The target is the LPS-assembly lipoprotein LptE from Burkholderiales.

Target sequence: MRAHFPSFARACAALLLTTTLATTLTACGFHLRGSDGAYNMPFSSIYLAFPDTSPLGNELKRNLRAGDKVVIAPKPEGAQARFEVLSEARNKAILSLNNLGRVREYLLSYTLVFQVRDATGNLLLGPTEITLRRNLAFSEEALLAKEGEEALLYRDMQSDLVQQIMRRLAALKAQ

Starting binder, a 64-residue minibinder: MIKEIKIKDYTFRLYKEGEFIQFEMENKDESNSFKIYADDVDEMYERLLKEFPKFVKEYIEKNQ

Predicted complex (target, then binder):
């Protein structure tokens, strides 16, 4: 006596799995397209209220230009959006000590508070805080390499911050 | 630069850069910094009163 498991049930399960996978791929397609180096911004022009010497401002400007969909306004007049920095802060704090009371780890923090106004001065986005954190392991044997690693971590945090700003700008309601 | 003041390990700067007034605080080894930009003195004062206490509170909490 042979037990028959219906081939129909396996075909239906495979079809359901294939359909489910195709549906998730379709839904996830927005992720792949949105990360092609361009965001869909709800404005066509933006003024960036940064000094010309700001590394953050310059990196944000480059990312906005890469999409080729947004004009960086040279002056605030007539820009559909105005990006304003309320504060920018960096902090290096002791995170942990070893048994001798010497530093084992530092916590590096990079905090931006910003807001976005429309052309009439109304808030599109009220004061928003983004804080990024990185651990920096400290070794007295590797002291010369420490300053290079710290700089890399701050540059990594700055790049991450720019991407978070880009996502927040893309999420603004169209006006 | 409009003004620079040094208090112990901290340097405070107020200066004009292009269209902005900039307030900057940093410690001697530059491990801590805080910056505000504003269009004028009144806006700078308002932002300092709002943002600087938050920075100080967070700094104290992290170094406890």
């Amino acid at each position: 006596m042979r037990a028959h498991f219906p081939s129909f049930a396996r075909a239906c399960a495979a079809l359901l799995l294939t359909t489910t996978l195709a549906t998730t791929l379709t839904a996830c397609g927005f992720h792949l397209r949105g990360s092609d180096g361009a965001y869909n911004m709800p404005f066509s022009s933006i003024y960036l209220a940064f000094p010309d010497t700001s590394p953050l401002g310059n990196e944000l400007k480059r990312n906005l230009r890469a999409g080729d969909k947004v004009v960086i306004a040279p002056k605030p007049e007539g820009a559909q959006a105005r990006f304003e920095v309320l504060s920018e802060a960096r902090n290096k704090a002791i995170l942990s000590l070893n048994n001798l009371g010497r530093v084992r780890e530092y916590l590096l923090s990079y905090t931006l508070v910003f807001q976005v106004r429309d052309a009439t001065g109304n808030l599109l986005l009220g004061p928003t805080e983004i804080t990024l954190r990185r651990n920096l392991a400290f070794s007295e044997e590797a002291l010369l390499a420490k300053e290079g690693e710290e700089a890399l971590l701050y540059r990594d945090m700055q790049s991450d911050l720019v991407q978070q700003i880009m996502r927040r700008l893309a999420a603004l309601k169209a006006q | 630069m409009i003004k620079e003041i040094k208090i112990k390990d901290y340097t405070f700067r107020l200066y004009k850069e292009g269209e902005f007034i900039q307030f900057e605080m940093e410690n001697k080894d530059e491990s801590n910094s805080f910056k505000i930009y504003a269009d004028d003195v009144d806006e700078m004062y308002e932002r300092l009163l709002k943002e600087f206490p938050k920075f100080v509170k967070e700094y104290i909490e992290k170094n406890q």

All structures and binding effects here, however plausible, are computed rather than measured.

What does Asn32Ile/Glu51Ala do to the starting binder? Asn32, in its fourth strand, hydrogen-bonds to the target's Asn91, and Glu51, in its helix, rests against target Leu86 and Ser87. The pair comes out far behind in the prediction, with no reliable binding pose. Either lost side chain could be responsible.

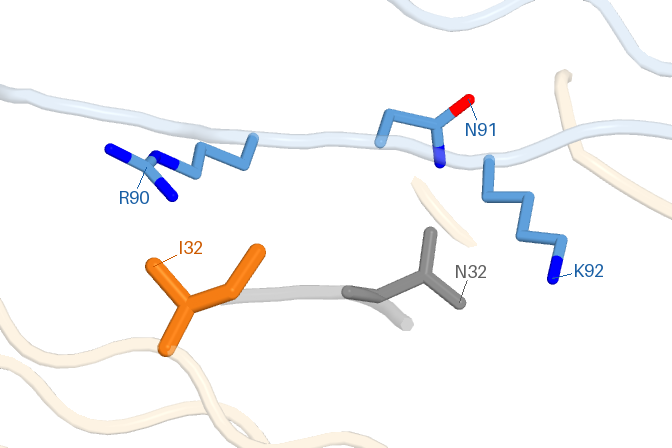
Asn32Ile overlaid on the earlier pose near target Asn91, with the old side chain gray, the new one orange and target residues blue. In every panel, a dashed line is a polar contact in that particular model; the text follows the consensus of the predictions, so the two can differ.

How does Asn32Ala/Tyr37Phe fare? Asn32 again gives up its place against target Asn91, while Tyr37 touches target Pro51 and Val85 and hydrogen-bonds to Glu88. The prediction puts this variant far behind, without a dependable pose. Both mutations remove a hydrogen-bonding group, which may be the cost.

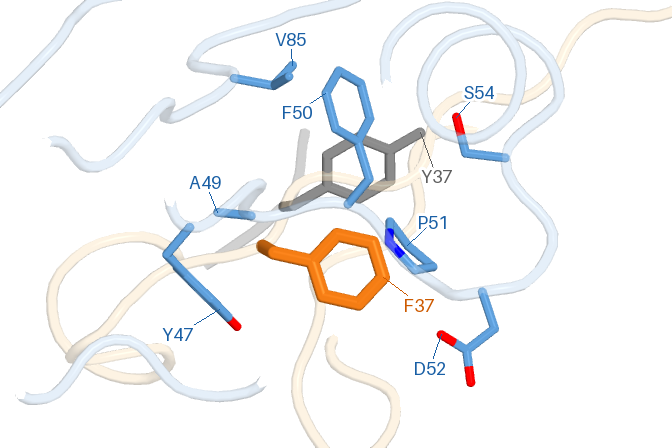
Tyr37Phe overlaid on the earlier pose near target Pro51 and Val85.

What about Glu17Arg/Asn32Asp? Glu17 lies against target Pro51 and Thr53, hydrogen-bonding to the latter, and Asn32 pairs with target Asn91. This step also comes out far behind in the prediction, its pose uncertain. Reversing one charge and adding another could upset either polar contact.

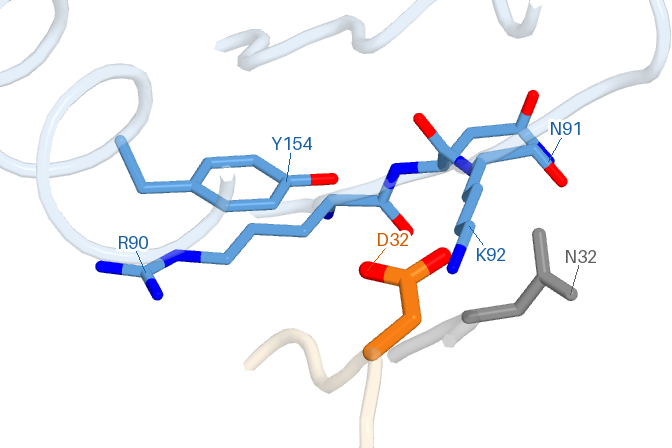
Asn32Asp overlaid on the earlier pose near target Asn91 and Lys92.

What happens with Phe20Val/Arg47Met? Phe20 covers target Ala49, Phe50 and Pro51, while Arg47 touches target Leu86 and forms a salt bridge with Glu84. The result is about level in the prediction, so the starting binder remains the current lead. Val20 reaches the same three residues, Met47 keeps only Leu86, and binder Tyr37 picks up target Phe50. The salt bridge seems dispensable, at least in this combination.

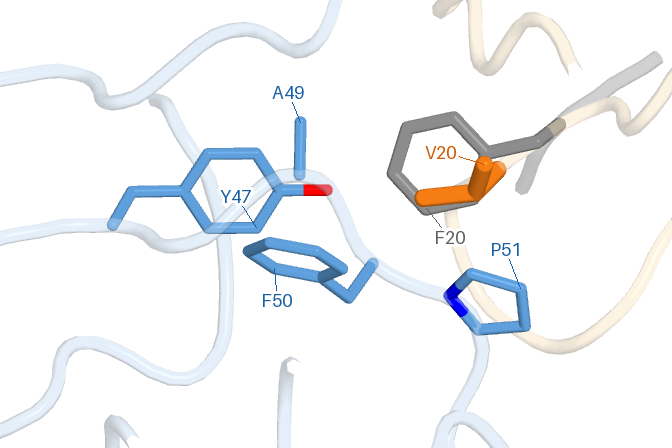
Phe20Val beside target Ala49, Phe50 and Pro51.

And Phe20Trp/Phe55Leu? Phe20 sits on that same target patch around Pro51, and Phe55, in the helix, touches target Ala89. The variant comes out behind in the prediction and cannot be placed with confidence. Tryptophan may be too bulky for the patch, or leucine may fill the helix position less well.

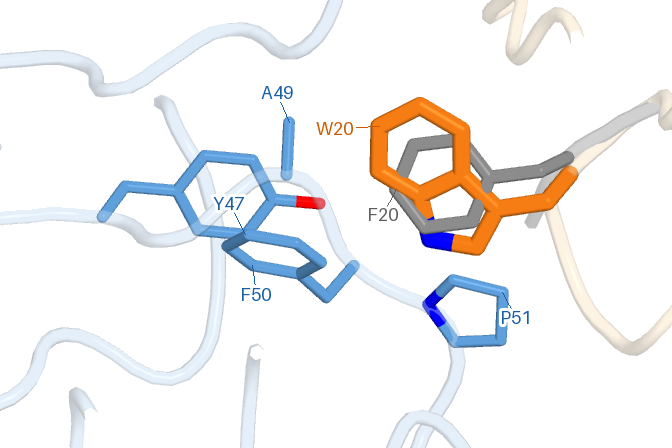
Phe20Trp beside target Ala49, Phe50 and Pro51.

Where does Ser31Pro/Asn32Ile land? Ser31 touches target Lys92 and shares a backbone hydrogen bond with it, next to Asn32's contact with target Asn91. It lands far behind in the prediction, with no trustworthy pose. Proline lacks a backbone NH and fits poorly in strands, so it plausibly disrupts the pairing, though Ile32 has already appeared in a losing variant.

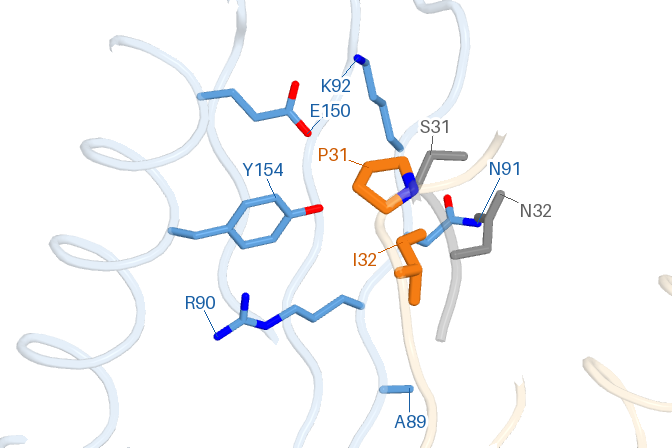
Ser31Pro/Asn32Ile overlaid on the earlier pose near target Asn91 and Lys92.

What comes of Ser33Pro/Glu51Asp? Ser33 hydrogen-bonds backbone to backbone with target Arg90, and Glu51 leans on target Leu86 and Ser87. Far behind is the predicted outcome, and no pose is convincing. A proline in the middle of the pairing strand is the likelier culprit, although the shorter aspartate may contribute.

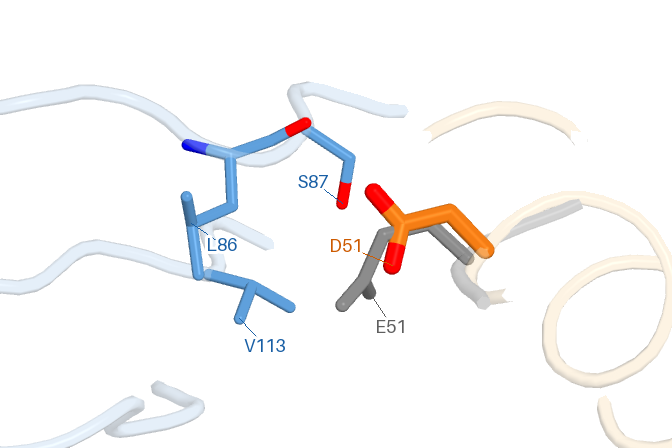
Glu51Asp overlaid on the earlier pose near target Leu86 and Ser87.

What is the effect of Met25Arg/Ser31Leu? Met25, in the third strand, has no lasting contact with the target, whereas Ser31 pairs with target Lys92. These mutations come out far behind in the prediction, again without a settled pose. Arginine might disturb the binder's own fold, or leucine might crowd the pairing.

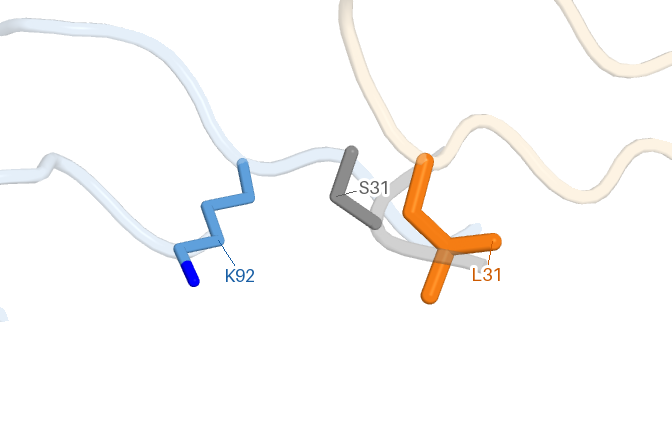
Ser31Leu beside target Lys92.

What does Asn32Tyr/Phe34Lys/Tyr37Arg bring? All three sit in the fourth strand, with Asn32 against target Asn91, Phe34 against Ser87, and Tyr37 against Pro51, Val85 and Glu88. The trio comes out far ahead in the prediction and becomes the current lead.

The binder shifts. Tyr32 lies against target Asn91 without the old hydrogen bond, so that bond is not essential, and Lys34 touches target Ala89. Arg37 rests on target Val85 and Leu86 and adds a backbone hydrogen bond to Leu86. Binder Asp29 now touches target Ile94 and hydrogen-bonds to Tyr106. Binder Phe20 trades target Ala49 and Phe50 for Val85, and Glu17 leaves target Pro51. Longer strand pairing probably helps, but no single mutation can take the credit.

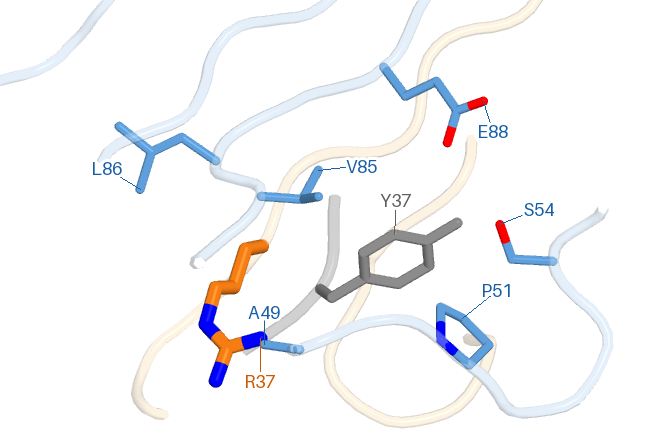
Tyr37Arg near target Val85, Leu86 and Glu88.

How does the current lead respond to Glu30Leu/Ser31Glu? Glu30, in a loop, only grazes target Lys92, Ala93 and Ile94, and Ser31 keeps its backbone bond to Lys92. The variant falls far behind in the prediction, with no clear pose. A nearby lysine is apparently no guarantee that an acid will help, though the two mutations cannot be separated.

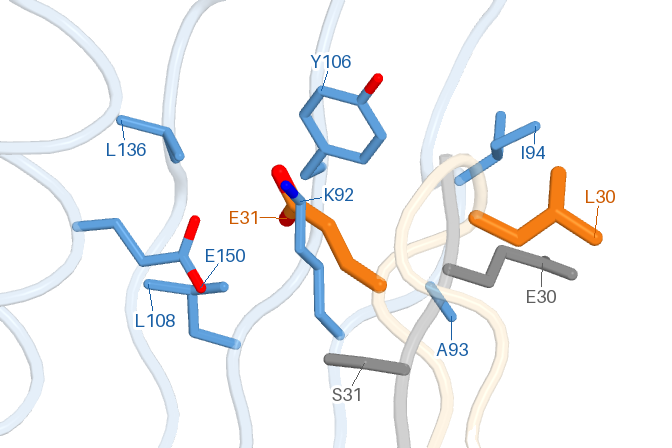
Glu30Leu/Ser31Glu overlaid on the earlier pose near target Lys92, Ala93 and Ile94.

What about Lys35Leu/Glu43Lys? Lys35 meets target Glu88 through a backbone hydrogen bond, and Glu43, in the helix, makes no regular target contact. This step comes out ahead in the prediction, and both mutations join the current lead. Leu35 keeps the bond and adds packing against target Pro51 and Glu88, while binder Glu17 and Phe20 regain target Pro51 and Phe50, respectively. Lys43 stays off the interface, so leucine's nonpolar packing is the likelier explanation.

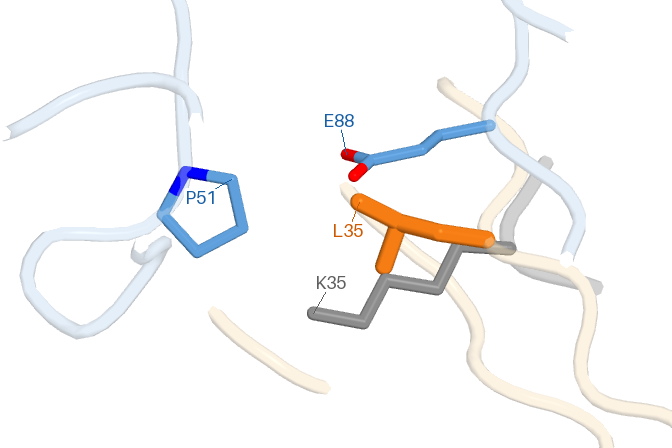
Lys35Leu between target Pro51 and Glu88.

What follows from Ser31Asp/Leu35His? Ser31 pairs with target Lys92, and Leu35 with target Glu88 while also touching Pro51. The prediction leaves this pair far behind and its placement in doubt. Histidine may be too polar for leucine's spot, and aspartate is generally poor at forming strands.

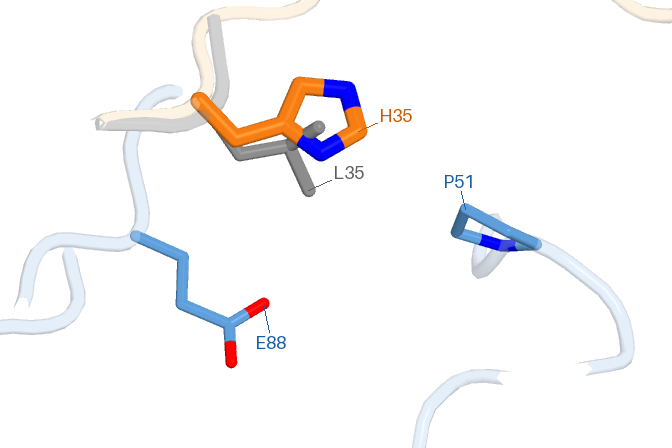
Leu35His near target Pro51 and Glu88.

How about Ser31Leu/Glu46Lys? Ser31 holds its backbone bond to target Lys92, while Glu46, in the helix, has no persistent target contact. The design comes out far behind in the prediction. Yet Leu31 keeps the bond and Lys46 stays clear of the target, so the contacts do not explain the loss.

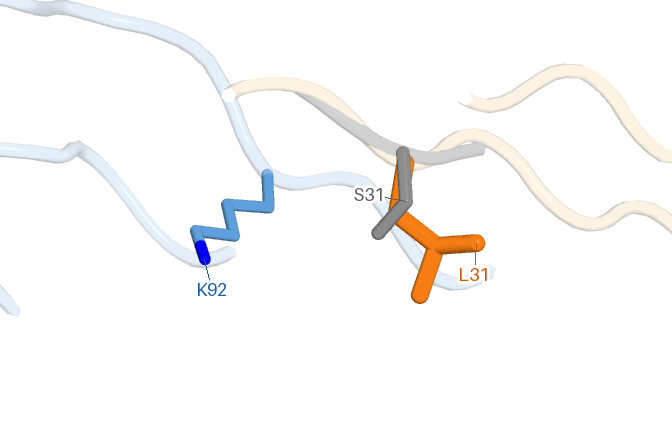
Ser31Leu beside target Lys92, with the earlier binder overlaid on the new pose.

What does Ser31Thr/Leu35Phe change? Ser31 and Leu35 pair with target Lys92 and Glu88, and leucine's side chain touches both Glu88 and Pro51. In the prediction, it comes out behind. Both backbone bonds survive, and binder Glu17 gains a hydrogen bond to the backbone of target Thr53, but Phe35 packs only against Pro51. A flat ring may fit less snugly, and threonine's extra methyl could also matter.

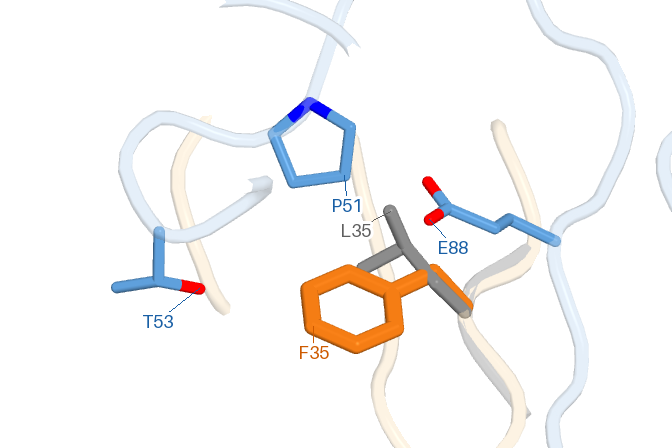
Leu35Phe near target Pro51, Thr53 and Glu88.

Where does Phe20Leu/Arg37Trp leave things? Phe20 spans target Phe50, Pro51 and Val85, and Arg37 touches target Val85 and Leu86, with a backbone bond to Leu86. The variant ends up far behind in the prediction. Leu20 keeps only Pro51, and Trp37 merely brushes the target, without the backbone bond. Binder Glu17 loses its Pro51 packing and Thr53 hydrogen bond on the target. This end of the interface seems to loosen more than a new contact between binder Tyr32 and target Ala89 can repay.

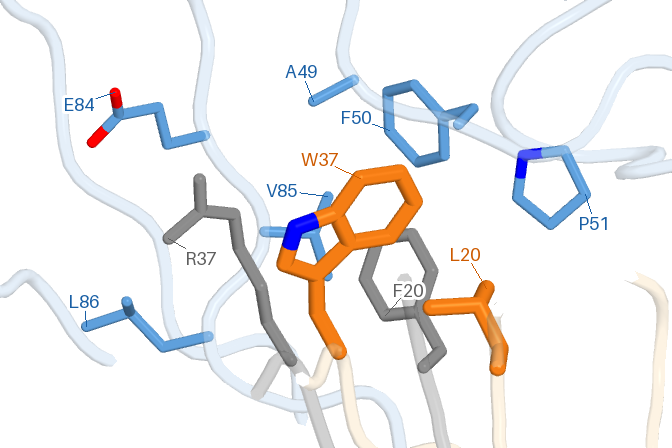
Phe20Leu/Arg37Trp near target Phe50, Pro51, Val85 and Leu86.

What happens under Asp29Glu/Ser31Leu/Arg37Met? Asp29 touches target Ile94 and Tyr106 and hydrogen-bonds to Tyr106, while Ser31 and Arg37 pair with target Lys92 and Leu86. Together they come out far behind in the prediction. The pose shifts and all three hydrogen bonds persist, but Glu29 loses the packing. Met37 adds target Glu84, and binder Tyr32 adds target Ala89. The lost loop packing may matter, as may Leu31, now present in three losing variants.

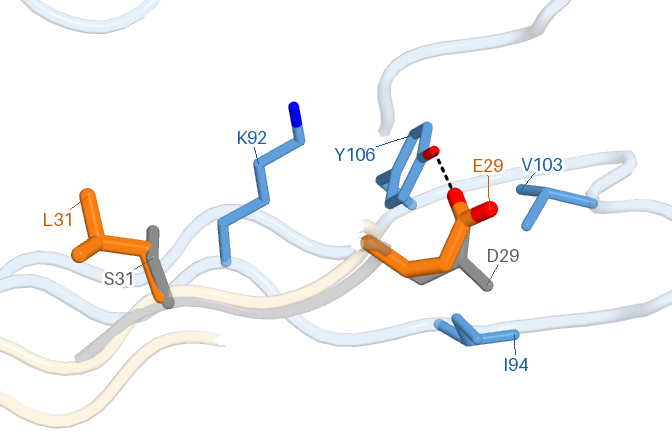
Asp29Glu/Ser31Leu near target Lys92, Ile94 and Tyr106, with the earlier binder overlaid on the new pose.

And Lys34Glu/Leu35Ile? Lys34 touches target Ala89, and Leu35 nestles against target Pro51 and Glu88. This combination comes out behind in the prediction. In a shifted pose, Glu34 still touches Ala89, and binder Glu30 and Tyr32 pick up target Ala93 and Ala89, but Ile35 keeps only its backbone bond. Isoleucine branches closer to the backbone and may not reach as leucine does, though the charge reversal could also hurt.

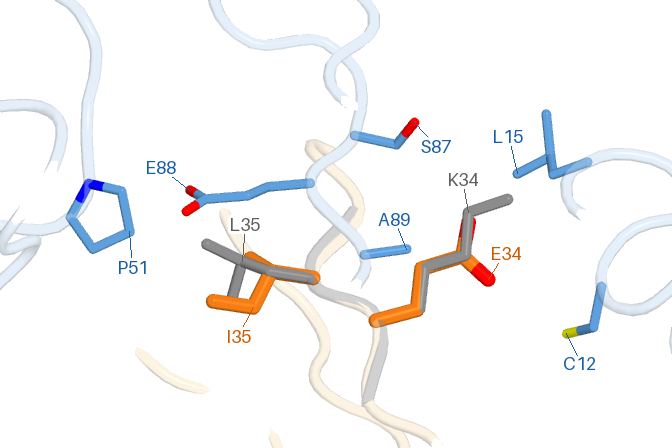
Lys34Glu/Leu35Ile near target Pro51, Glu88 and Ala89, with the earlier binder overlaid on the new pose.

How does Gln22His/Glu30Ile turn out? Gln22, in the third strand, has no consistent target contact, and Glu30 skims target Lys92, Ala93 and Ile94. The pair comes out ahead in the prediction and is carried into the current lead. Ile30 packs against target Ile94, taking over from binder Asp29, while His22 just grazes target Pro51. Matching two nonpolar side chains is the probable gain, though histidine may share the credit.

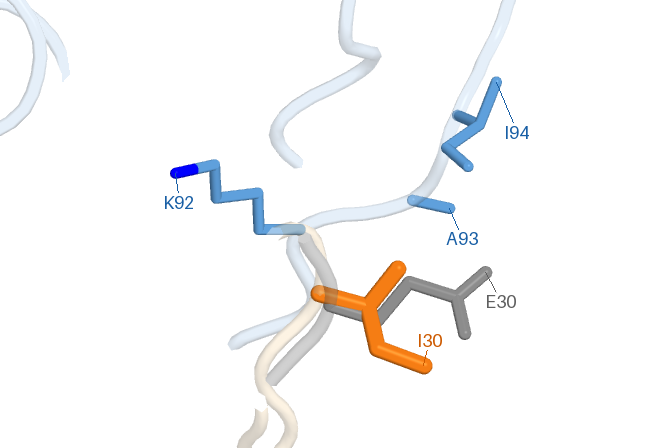
Glu30Ile beside target Lys92, Ala93 and Ile94.

What does Asp29Pro/Lys34Glu do? Asp29 hydrogen-bonds to target Tyr106, and Lys34 touches target Ala89. The prediction places it far behind. The binder repositions, with Pro29 now at target Val85 and Glu88, Glu34 in a salt bridge with target Lys92, and Ile30 off target Ile94. The new salt bridge apparently cannot make up for losing the earlier strand alignment and loop contacts.

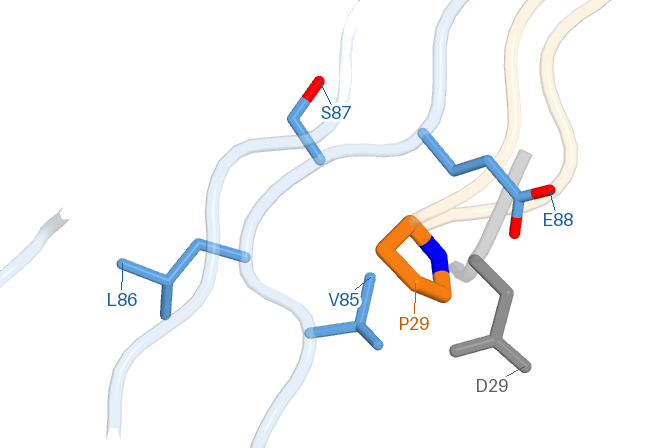
Asp29Pro near target Val85, Leu86, Ser87 and Glu88.

The best design overall carries Gln22His/Glu30Ile/Asn32Tyr/Phe34Lys/Lys35Leu/Tyr37Arg/Glu43Lys. It comes out far ahead of the start in the prediction, with a confidently modelled interface.

Final sequence: MIKEIKIKDYTFRLYKEGEFIHFEMENKDISYSKLIRADDVDKMYERLLKEFPKFVKEYIEKNQ

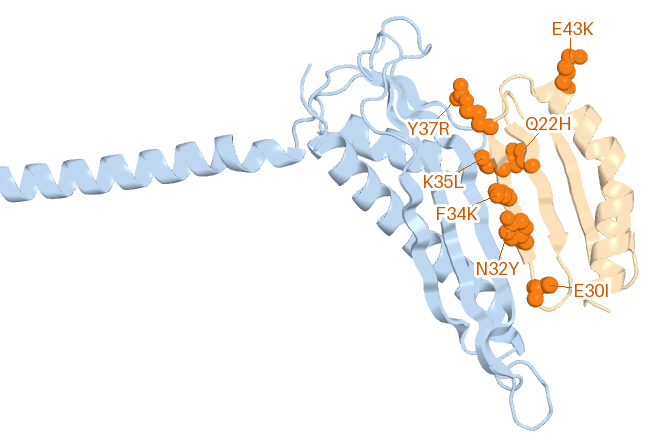
The final complex, with the target pale blue, the binder pale orange and the changed side chains as orange spheres.

The predictions favor a binder that pairs strand to strand with LptE, its residues 31, 33, 35 and 37 making backbone hydrogen bonds to target Lys92, Arg90, Glu88 and Leu86. Along that strand, they favor small Ser31 and Ser33, aromatic Tyr32 against target Asn91, and long, flexible Lys34 and Arg37 against target Ala89 and Val85. Leu35 suits the space at target Pro51 and Glu88.

At one end, they favor nonpolar Phe20 over target Phe50, Pro51 and Val85, with polar Glu17 bonding to target Thr53. At the other, they favor Asp29 bonding to target Tyr106 and nonpolar Ile30 against target Ile94.

They argue against proline in the pairing strand or at binder position 29, tryptophan at 20 or 37, glutamate at 34, and histidine, phenylalanine or isoleucine at 35. Every variant that replaces Ser31 also comes out behind. Since no mutation is tested alone, these preferences remain inferences from combinations.